Antibody Fv design against a MarR family transcriptional regulator

The starting design is an antibody Fv directed at a DNA-binding MarR family transcriptional regulator from Actinomycetes.

Target sequence: MTDAADLELARVLEQLVRVVRRLATEGELSLPAAAALSRLVHGGPSRLTDLAASEGVSQPGMTQLVTTLERAGLVTRAPSPDDGRVVLVSATADGEALIGRRRTERADALRRLLDQLSPDDRGAVRRATPALDRLTSLGQSATTPRTTTPRTTTGDPQ

Starting design: VH: EVQLVESGGGLVQPGGSLRLSCAASGFTLSSYYMHWVRQAPGKGLEWVASIRLSSDRTYYADSVKGRFTISADTSKNTAYLQMNSLRAEDTAVYYCARDQSDSGGIYFFYLEYWGQGTLVTVSS VL: DIQMTQSPSSLSASVGDRVTITCRASQDISYGLAWYQQKPGKAPKLLIYSADTLASGVPSRFSGSRSGTDFTLTISSLQPEDFATYYCQQQRPARFVLTFGQGTKVEIK

Predicted starting complex, target first:
């Protein structure tokens, strides 16, 4: 077993996540508002109830966040093309541009930290990026909320 | 109490340089966007430049891009505007301003606090 | 690239009058508009932000409204201290450019 190496990696990743979170400044949006907008930019149009569930925010809280974003021109509400009684929240072009700018700001802050590493360590971190990207993708798929009928190998057997 | 005090204005010849200072008190400058807005005599307000220290982001109006540089020093809680290659049309009162914080997530674009301004005159 | 067309450029009014000032944006800016008051020799003062929200300490006789790209500042009953120049200002969070209207001078008649 490589238990000790995996424990050390988990510890280091937990600390790294805390550092990266501090790179997320209050900027133009509060953290909950930025998270909701980012979800819409990357995940596409969403019902307000689904957005509230995925972000772990009450429905009244999400309604307030969406109203704030809408008044800022960052999202719109429109009837679903599939069912005109359903209202979808979508990011606007301004919302997409804002999320892109925040990503660039965070990357620049991280780059300043990388520049303080030795060349060998900086190279090692950069070479690990594709593997960390694949690891992140696996983790994101696992955290998507689902209403499911139990399956034979997944779901609720235990 | 929030206060902003501009200094460094004066008379300068065309092509010259001048550095303006904006001393801030009552808040930590690094937590906000800081802005420079100018007003030519008898004219309206014109945005000049903005900085956010925490992200090291700067923004400039097209009329000054390449000639003016906004910066700040957190140890002195002071913002600066370096003005190079000055022209007669840069003659104005220069205000520094701080945006609103915590206003529903969109707060640094409404200029809540202003200094009294410093006059820059560019003349032969 | 957004232009703010403010009207009128000046007006004369008496104490007690209802005064309206209009600002039109060249593109949709949603509620991204502020109003400022400036007296001669003084810095501007924020009156209204987000098109319709009163800034702290501003008297309730001031109000702002939006209809599409048209924005209105209203002073319901003009007071002696309200003779000043008023500016609108736009910005959008995704576009870091602040644009002011040309100003409206409110003069005593």
């Amino acid at each position: 077993m490589t238990d000790a190496a995996d424990l050390e990696l988990a510890r280091v990743l937990e600390q790294l996540v805390r550092v990266v979170r501090r790179l997320a400044t209050e900027g133009e949006l509060s953290l909950p508002a930025a998270a909701a907008l980012s979800r819409l930019v990357h995940g596409g149009p969403s019902r307000l109830t689904d957005l509230a569930a995925s972000e772990g925010v009450s429905q009244p809280g999400m309604t307030q966040l969406v109203t704030t974003l809408e008044r800022a021109g960052l999202v719109t509400r429109a009837p679903s093309p599939d069912d005109g009684r359903v209202v979808l929240v979508s990011a606007t072009a301004d919302g997409e541009a804002l999320i892109g700018r925040r990503r660039t700001e965070r990357a620049d802050a991280l780059r300043r930290l990388l520049d303080q590493l030795s060349p060998d360590d900086r190279g090692a971190v950069r070479r690990a990026t594709p593997a960390l990207d694949r690891l992140t993708s696996l983790g994101q798929s696992a955290t998507t909320p689902r209403t499911t009928t139990p399956r034979t190998t997944t779901g609720d057997p235990q | 109490e929030v206060q902003l005090v501009e200094s460094g204005g004066g008379l300068v010849q065309p092509g010259g340089s001048l550095r303006l200072s904006c001393a801030a008190s009552g808040f930590t400058l690094s937590s906000y966007y800081m802005h420079w807005v100018r007003q030519a005599p008898g004219k309206g307000l014109e945005w000049v430049a903005s900085i956010r220290l925490s992200s090291d982001r700067t923004y400039y109006a097209d009329s000054v891009k390449g000639r003016f540089t906004i910066s700040a020093d957190t140890s002195k809680n002071t913002a600066y505007l370096q003005m190079n290659s000055l022209r007669a049309e840069d003659t104005a009162v220069y205000y520094c301003a701080r945006d609103q914080s915590d206003s529903g997530g969109i707060y640094f674009f409404y200029l809540e606090y202003w200094g009294q301004g410093t006059l820059v005159t560019v003349s032969s | 690239d957004i232009q703010m067309t403010q009207s009128p450029s000046s007006l004369s009014a008496s104490v007690g009058d209802r005064v309206t000032i209009t600002c039109r944006a060249s593109q949709d800016i949603s509620y991204g508009l502020a109003w400022y008051q400036q007296k001669p020799g003084k810095a501007p003062k924020l009156l209204i932000y987000s098109a319709d929200t009163l800034a702290s300490g501003v008297p309730s006789r001031f109000s702002g409204s939006r209809s599409g790209t048209d924005f209105t500042l209203t002073i319901s009953s003009l007071q002696p201290e309200d003779f000043a120049t008023y500016y609108c200002q736009q910005q959008r969070p995704a576009r870091f450019v602040l644009t002011f209207g040309q100003g409206t001078k409110v003069e005593i008649k």

Every structure and binding effect described here is a computed prediction, not a measurement. Numbering runs sequentially along each chain. Antibody residues carry a VH or VL label, and unlabelled residues belong to the target.

CDR-H3 lies along a target loop, with VH Y107, VH F109 and VH I106 against E26, E28 and L29, respectively. The light chain meets a helix end, where VL S30, VL Y31 and VL S50 hydrogen-bond to the R71 backbone and VL D52 pairs with its charge. On another helix, VL R92 and VL R95 form salt bridges with D94, as VH R57 does with E105. This design is the first reference, and each mutant is built from and compared with the reference, the best design so far.

1. With VH R52Y and VL G32N, predicted affinity is higher. In CDR-H2, the arginine only grazes E26 and G27, whereas tyrosine rests against both and hydrogen-bonds to the E26 backbone. In CDR-L1, asparagine gives a formerly bare position contact with A72 and a hydrogen bond to its backbone. Either could account for the gain, and both enter the new reference.

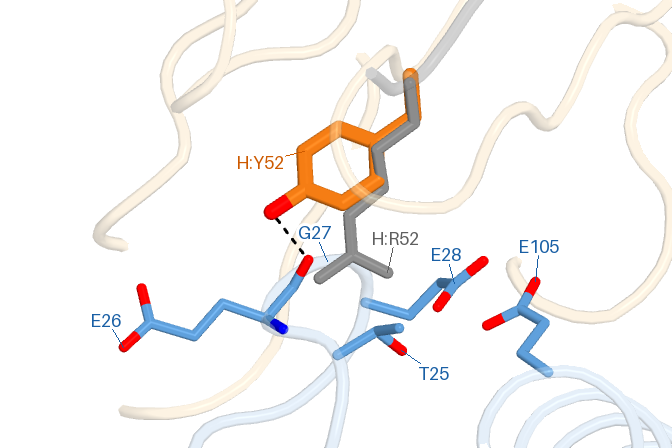
VH R52Y beside E26, G27 and E28, with the old side chain gray, the new one orange and target residues blue. The close-ups each come from a single predicted structure, whose polar contacts are dashed; some don't hold up in repeat predictions, and the text doesn't count them.

2. VH S55P with VL Y31T is strongly disfavored by the calculation, which cannot place the antibody reliably. VH S55 has little contact to lose, but VL Y31 lies against R71 and bonds to it backbone to backbone. Threonine may be too short to cover the arginine, or proline may distort CDR-H2.

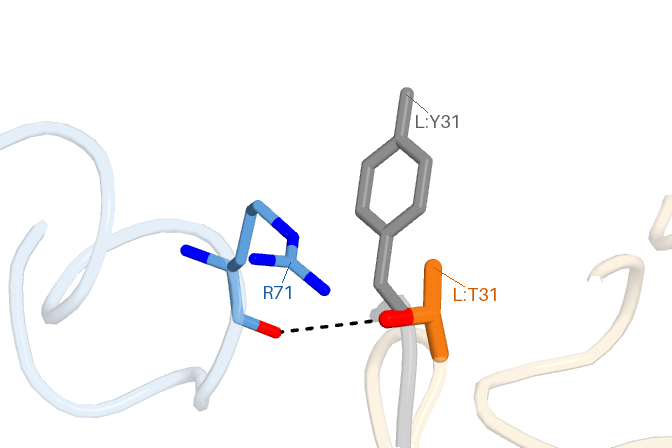
VL Y31T and target R71.

3. For VH S55Y, VH R57H, VH I106H and VL S30E, the predicted effect is strongly negative, and no dependable pose emerges. In the reference, VH R57 pairs with E28 and E105, VH I106 sits among L29, T68 and L69, and VL S30 bonds to the E70 and R71 backbone. Mostly uncharged histidine would poorly replace either a cation or an aliphatic anchor, though the effects cannot be separated.

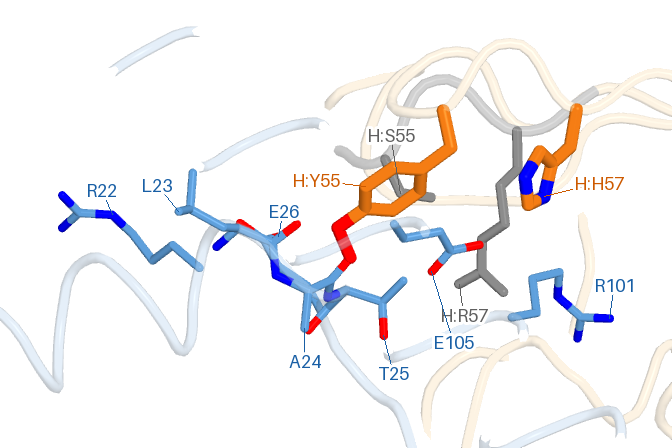
VH R57H and VH S55Y near T25, E26, R101 and E105.

4. Combining VH S55G with VL N32S, VL P93L and VL A94P is predicted to be harmful. In CDR-L3, leucine adds contact with E28 and proline reaches L98, while the CDR-H2 glycine remains peripheral. Serine, however, gives up the asparagine's bond to A72, and VH Y33 loses one to E28. These losses may outweigh the added packing.

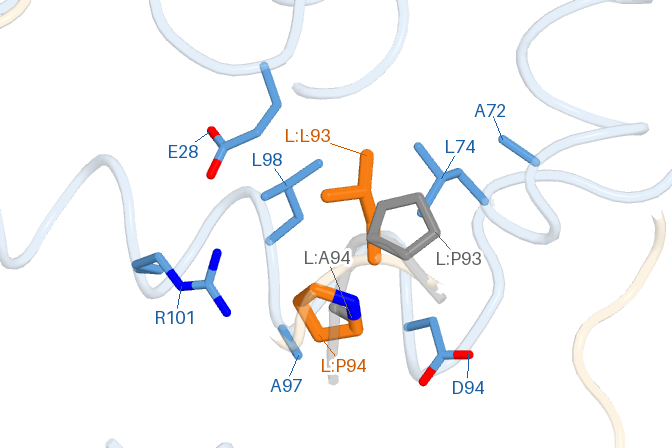
VL A94P and VL P93L among E28, L74, D94, L98 and R101.

5. VH S55H with VL F96W is predicted to be harmless, with no clear gain. Histidine settles against E26 and E105, and tryptophan fills out the phenylalanine's faint contact with E28 and R101. More contact alone evidently need not improve a design, and the reference stays.

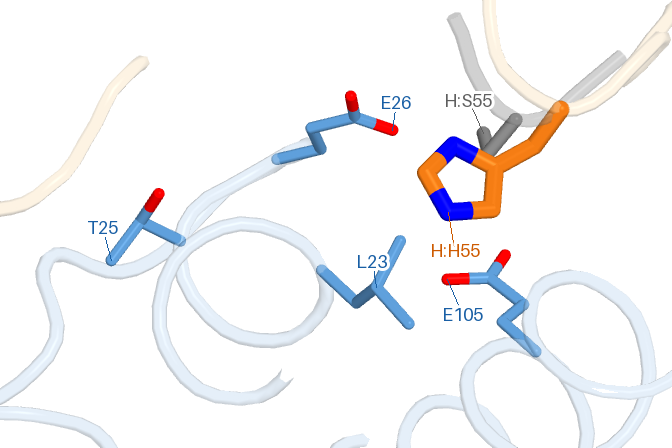
VH S55H near E26 and E105.

6. VL N32S and VL R92Y are predicted to destabilize the complex greatly. Serine again fails to hold A72. Tyrosine hydrogen-bonds to D94 and the G73 backbone, but cannot supply the arginine's salt bridge. Neutral bonds may be a poor exchange for that charge pair, although the serine could share the blame.

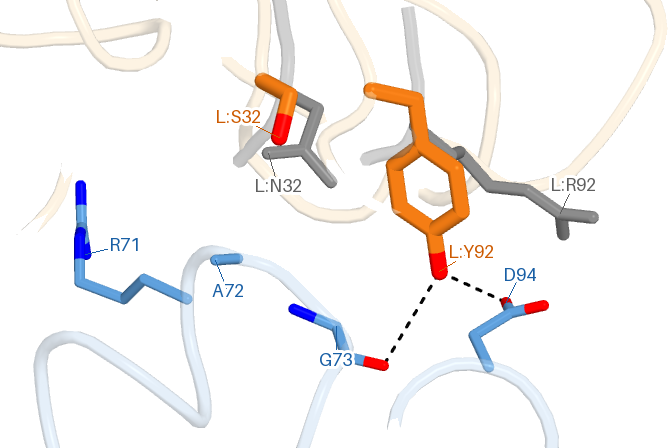
VL R92Y and VL N32S near R71, A72, G73 and D94.

7. The calculation heavily disfavors VH S103L with VL D52G, VL R92Y and VL P93T, leaving the binding mode uncertain. The light chain gives up the charges that pair with R71 and D94, along with the proline that touches L74. Losing those salt bridges seems a likelier cause than replacing VH S103, which only brushes T68.

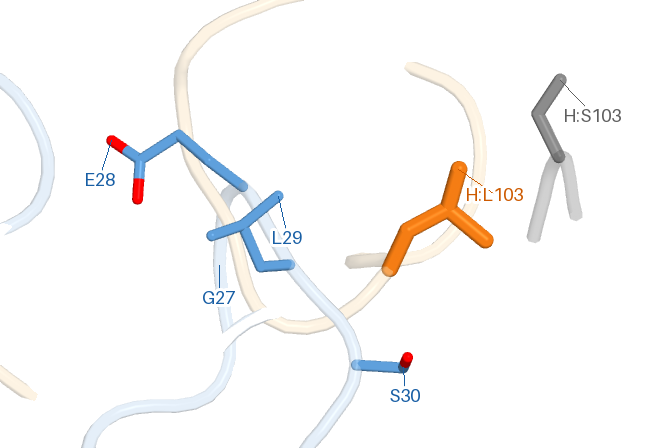
VH S103L, with the mutant laid onto the earlier pose, near G27, E28, L29 and S30.

8. Predicted affinity is lower with VH R57L, VL S30H, VL N32R and VL S50T. Leucine still touches E105 but cannot pair with it or E28. Histidine trades the serine's backbone bonds for contact with A72 and G73, while threonine preserves the bond to R71. VL R32 keeps hold of A72 and gains a salt bridge to D94, but VL R92 loses its own, suggesting that the arginines compete.

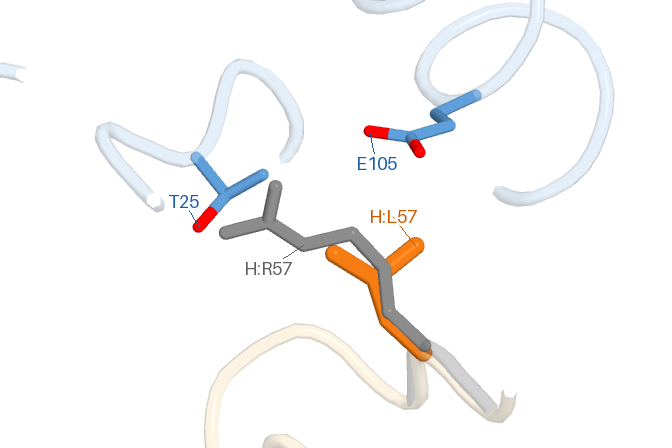
VH R57L near T25 and E105, with the old binder laid onto the new pose.

9. VH G104A with VH F109H, both in CDR-H3, is favored by the calculation. Alanine, like glycine, only skims T68, and histidine does not maintain the phenylalanine's contact with E28, so the contacts do not explain the gain. Alanine may stiffen the loop, or a polar ring may suit the acidic neighborhood. This mutant becomes the reference.

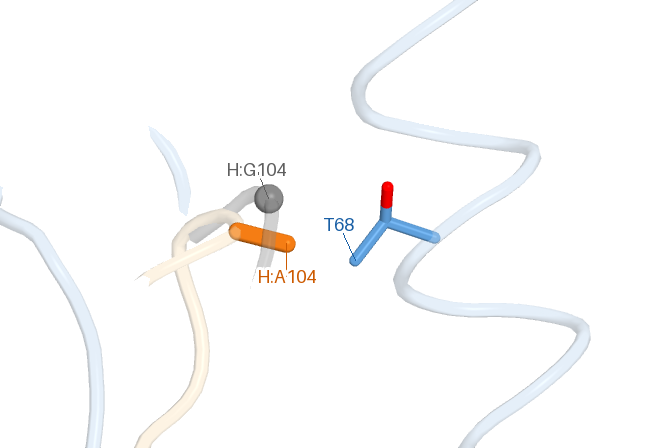
VH G104A and target T68.

10. The predicted effect of VH Y33F, VH Q100I, VH S103I and VL P93L is positive. VH F33 extends its contact from G27 to E28, VH I103 reaches T68, and VH I100 stays clear of the target. VL L93 leaves L74 for E28 and L98 and forms a backbone bond to R101. VH A104 and VH I106 also pick up Q64 and L65, respectively, suggesting a snugger nonpolar fit along that helix. All four mutations are carried into the reference, with credit shared.

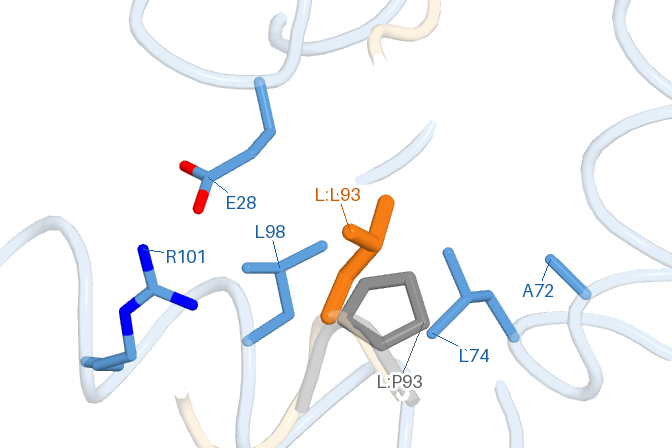
VL P93L among E28, L74, L98 and R101.

11. VH A104S with the reversion VL L93P lowers predicted affinity. Proline returns to L74 and keeps the R101 bond, but abandons E28 and L98. Serine lacks the alanine's fit against Q64 and T68, and neighboring CDR-H3 residues also lose contact with L65 and T68. Either mutation may loosen the nonpolar packing.

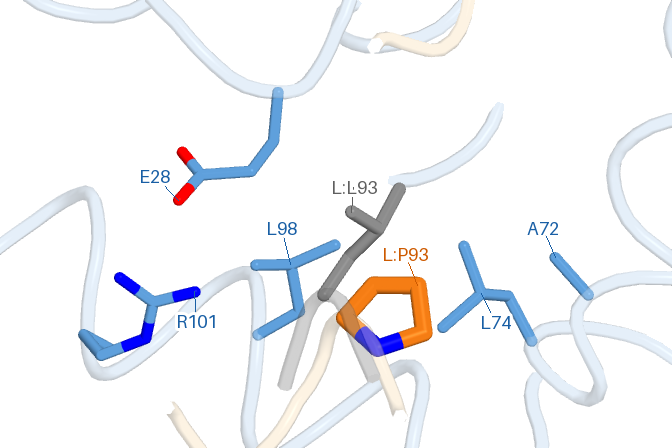
VL L93P among E28, L74, L98 and R101.

12. The pair VH F33E and VL S50A is predicted to destabilize the complex. The bond from VL position 50 to R71 survives, as it uses the backbone. In CDR-H1, glutamate loses the ring's cover of G27 and E28, and VH H109 loses the hydrogen bond it makes to E28 in the current reference. Repulsion between the glutamates is a plausible cause.

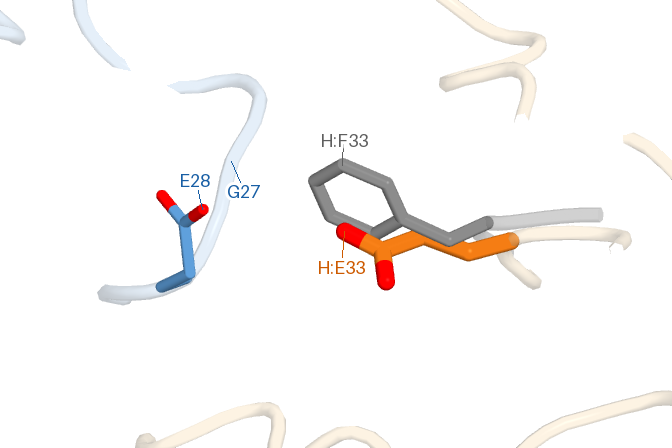
VH F33E beside G27 and E28.

13. With VH I106F and VL N32R, predicted affinity is much lower. Phenylalanine keeps L29 but leaves L65, T68 and L69 for E28, A72, L74 and L98, while VH I103 and VH A104 lose their helix contacts. The ring seems too bulky for the isoleucine's niche. VL R32 again holds A72 and pairs with D94, without rescuing the mutant.

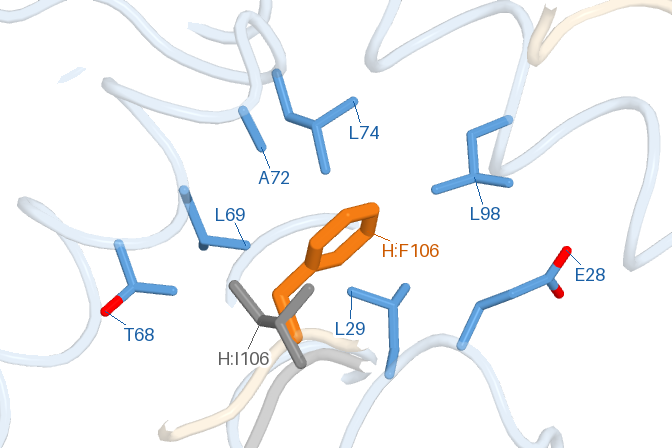
VH I106F among L29, T68, L69, A72, L74 and L98.

14. VH G105D, VL S30T, VL N32D and VL S50G are together predicted to be very harmful, and the pose becomes unreliable. VH G105 normally bonds through its backbone to target S30, a close approach that may leave little room for aspartate. The light-chain mutations all alter residues bonded to the R71 and A72 backbone, where an acid in place of asparagine could not donate a side-chain hydrogen bond.

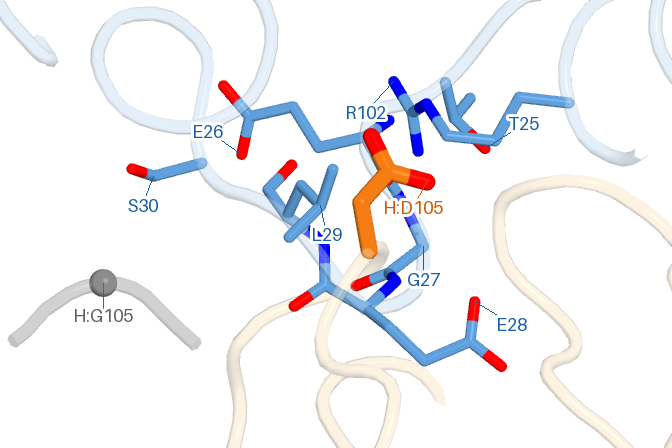
VH G105D, with the mutant laid onto the earlier pose, near E28, L29 and target S30.

15. VH Y52H with VL S30W leaves predicted affinity about the same. Histidine rests on E26 where tyrosine rests on G27. Tryptophan exchanges the serine's bond to R71 for contact with A72 and G73. Both positions appear to allow alternatives, but the reference is retained.

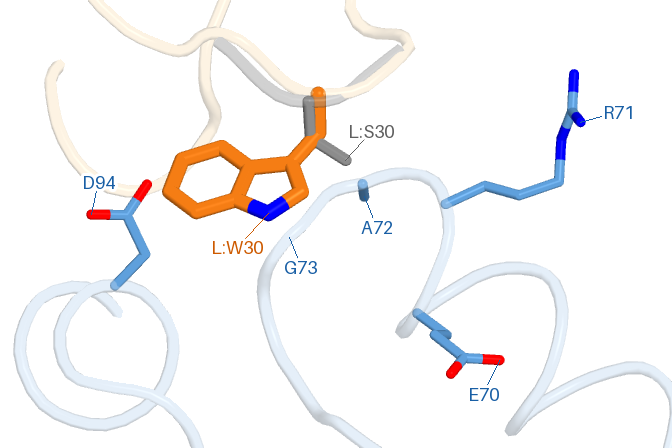
VL S30W near R71, A72 and G73.

16. For VH F33E with VH G105I, the predicted effect is sharply negative. Glutamate again makes little contact. Isoleucine keeps the backbone bonds to target S30 and reaches Q64, L65 and T68, but VH I103 loses T68 and VH A104 loses Q64. The larger drop than in mutant 12 suggests that bulk here displaces its neighbors.

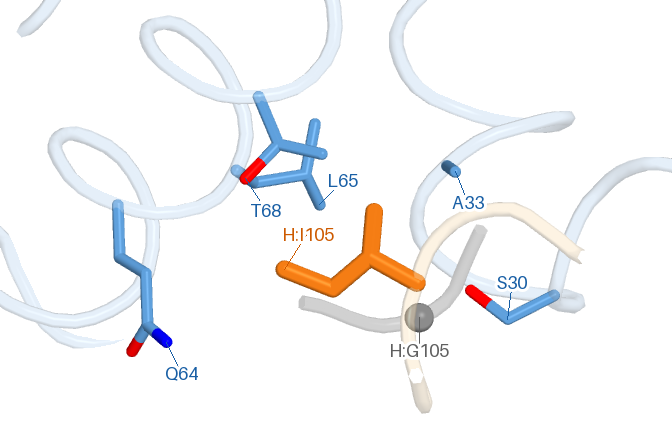
VH G105I near target S30, Q64, L65 and T68.

17. The calculation is roughly indifferent to VH S54D with VH R57K. Neither residue at VH position 54 engages the target steadily. Lysine reproduces the arginine's packing and salt bridge with E105, as well as its proximity to the like-charged R102. Positive charge appears to matter more than which residue supplies it. The reference is unchanged.

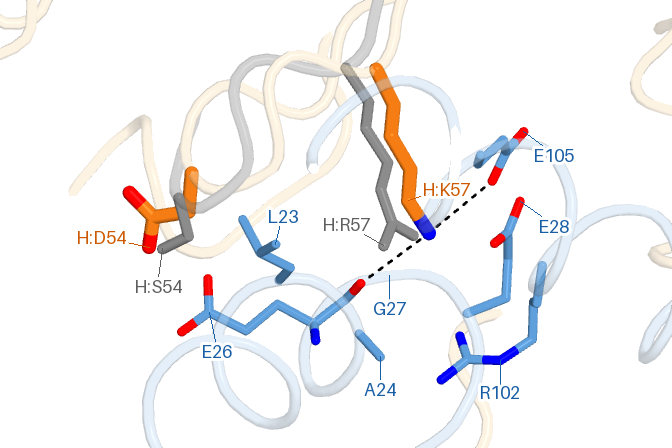
VH R57K and VH S54D near E26, R102 and E105.

The best design overall is mutant 10, with a confidently modelled interface and much higher predicted affinity than the start. It carries VH Y33F, VH R52Y, VH Q100I, VH S103I, VH G104A, VH F109H, VL G32N and VL P93L.

Final design: VH: EVQLVESGGGLVQPGGSLRLSCAASGFTLSSYFMHWVRQAPGKGLEWVASIYLSSDRTYYADSVKGRFTISADTSKNTAYLQMNSLRAEDTAVYYCARDISDIAGIYFHYLEYWGQGTLVTVSS VL: DIQMTQSPSSLSASVGDRVTITCRASQDISYNLAWYQQKPGKAPKLLIYSADTLASGVPSRFSGSRSGTDFTLTISSLQPEDFATYYCQQQRLARFVLTFGQGTKVEIK

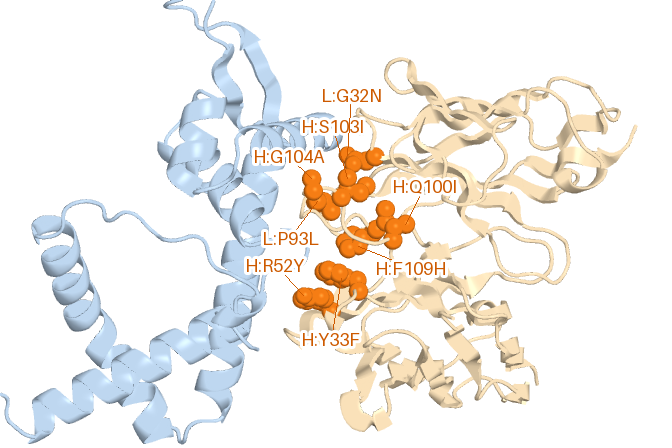
The whole final complex, with the target pale blue, the binder pale orange and side chains that differ from the start as orange spheres.

Since mutations were always tested in groups, the preferences at single positions are inferences. The predictions favor a closely fitted CDR-H3: VH I103 and VH A104 against T68, VH G105 backbone-bonded to target S30, and aliphatic VH I106 among L29, L65, T68 and L69. Around G27 and E28, they favor uncharged rings at VH positions 33 and 52, with VH H109 bonding to E28 and VL L93 spanning E28 and L98. At the helix end, they favor VL Y31 against R71 and neutral VL N32 bonding to the A72 backbone.

The favored charges are VL D52 for R71, VL R92 for D94, and arginine or lysine at VH position 57 for E105. The predictions argue against removing those charges, placing an acid at VH position 33, enlarging VH G105 or VH I106, or replacing VL N32 with serine, arginine or aspartate. New contacts appear most useful when they leave this core in place.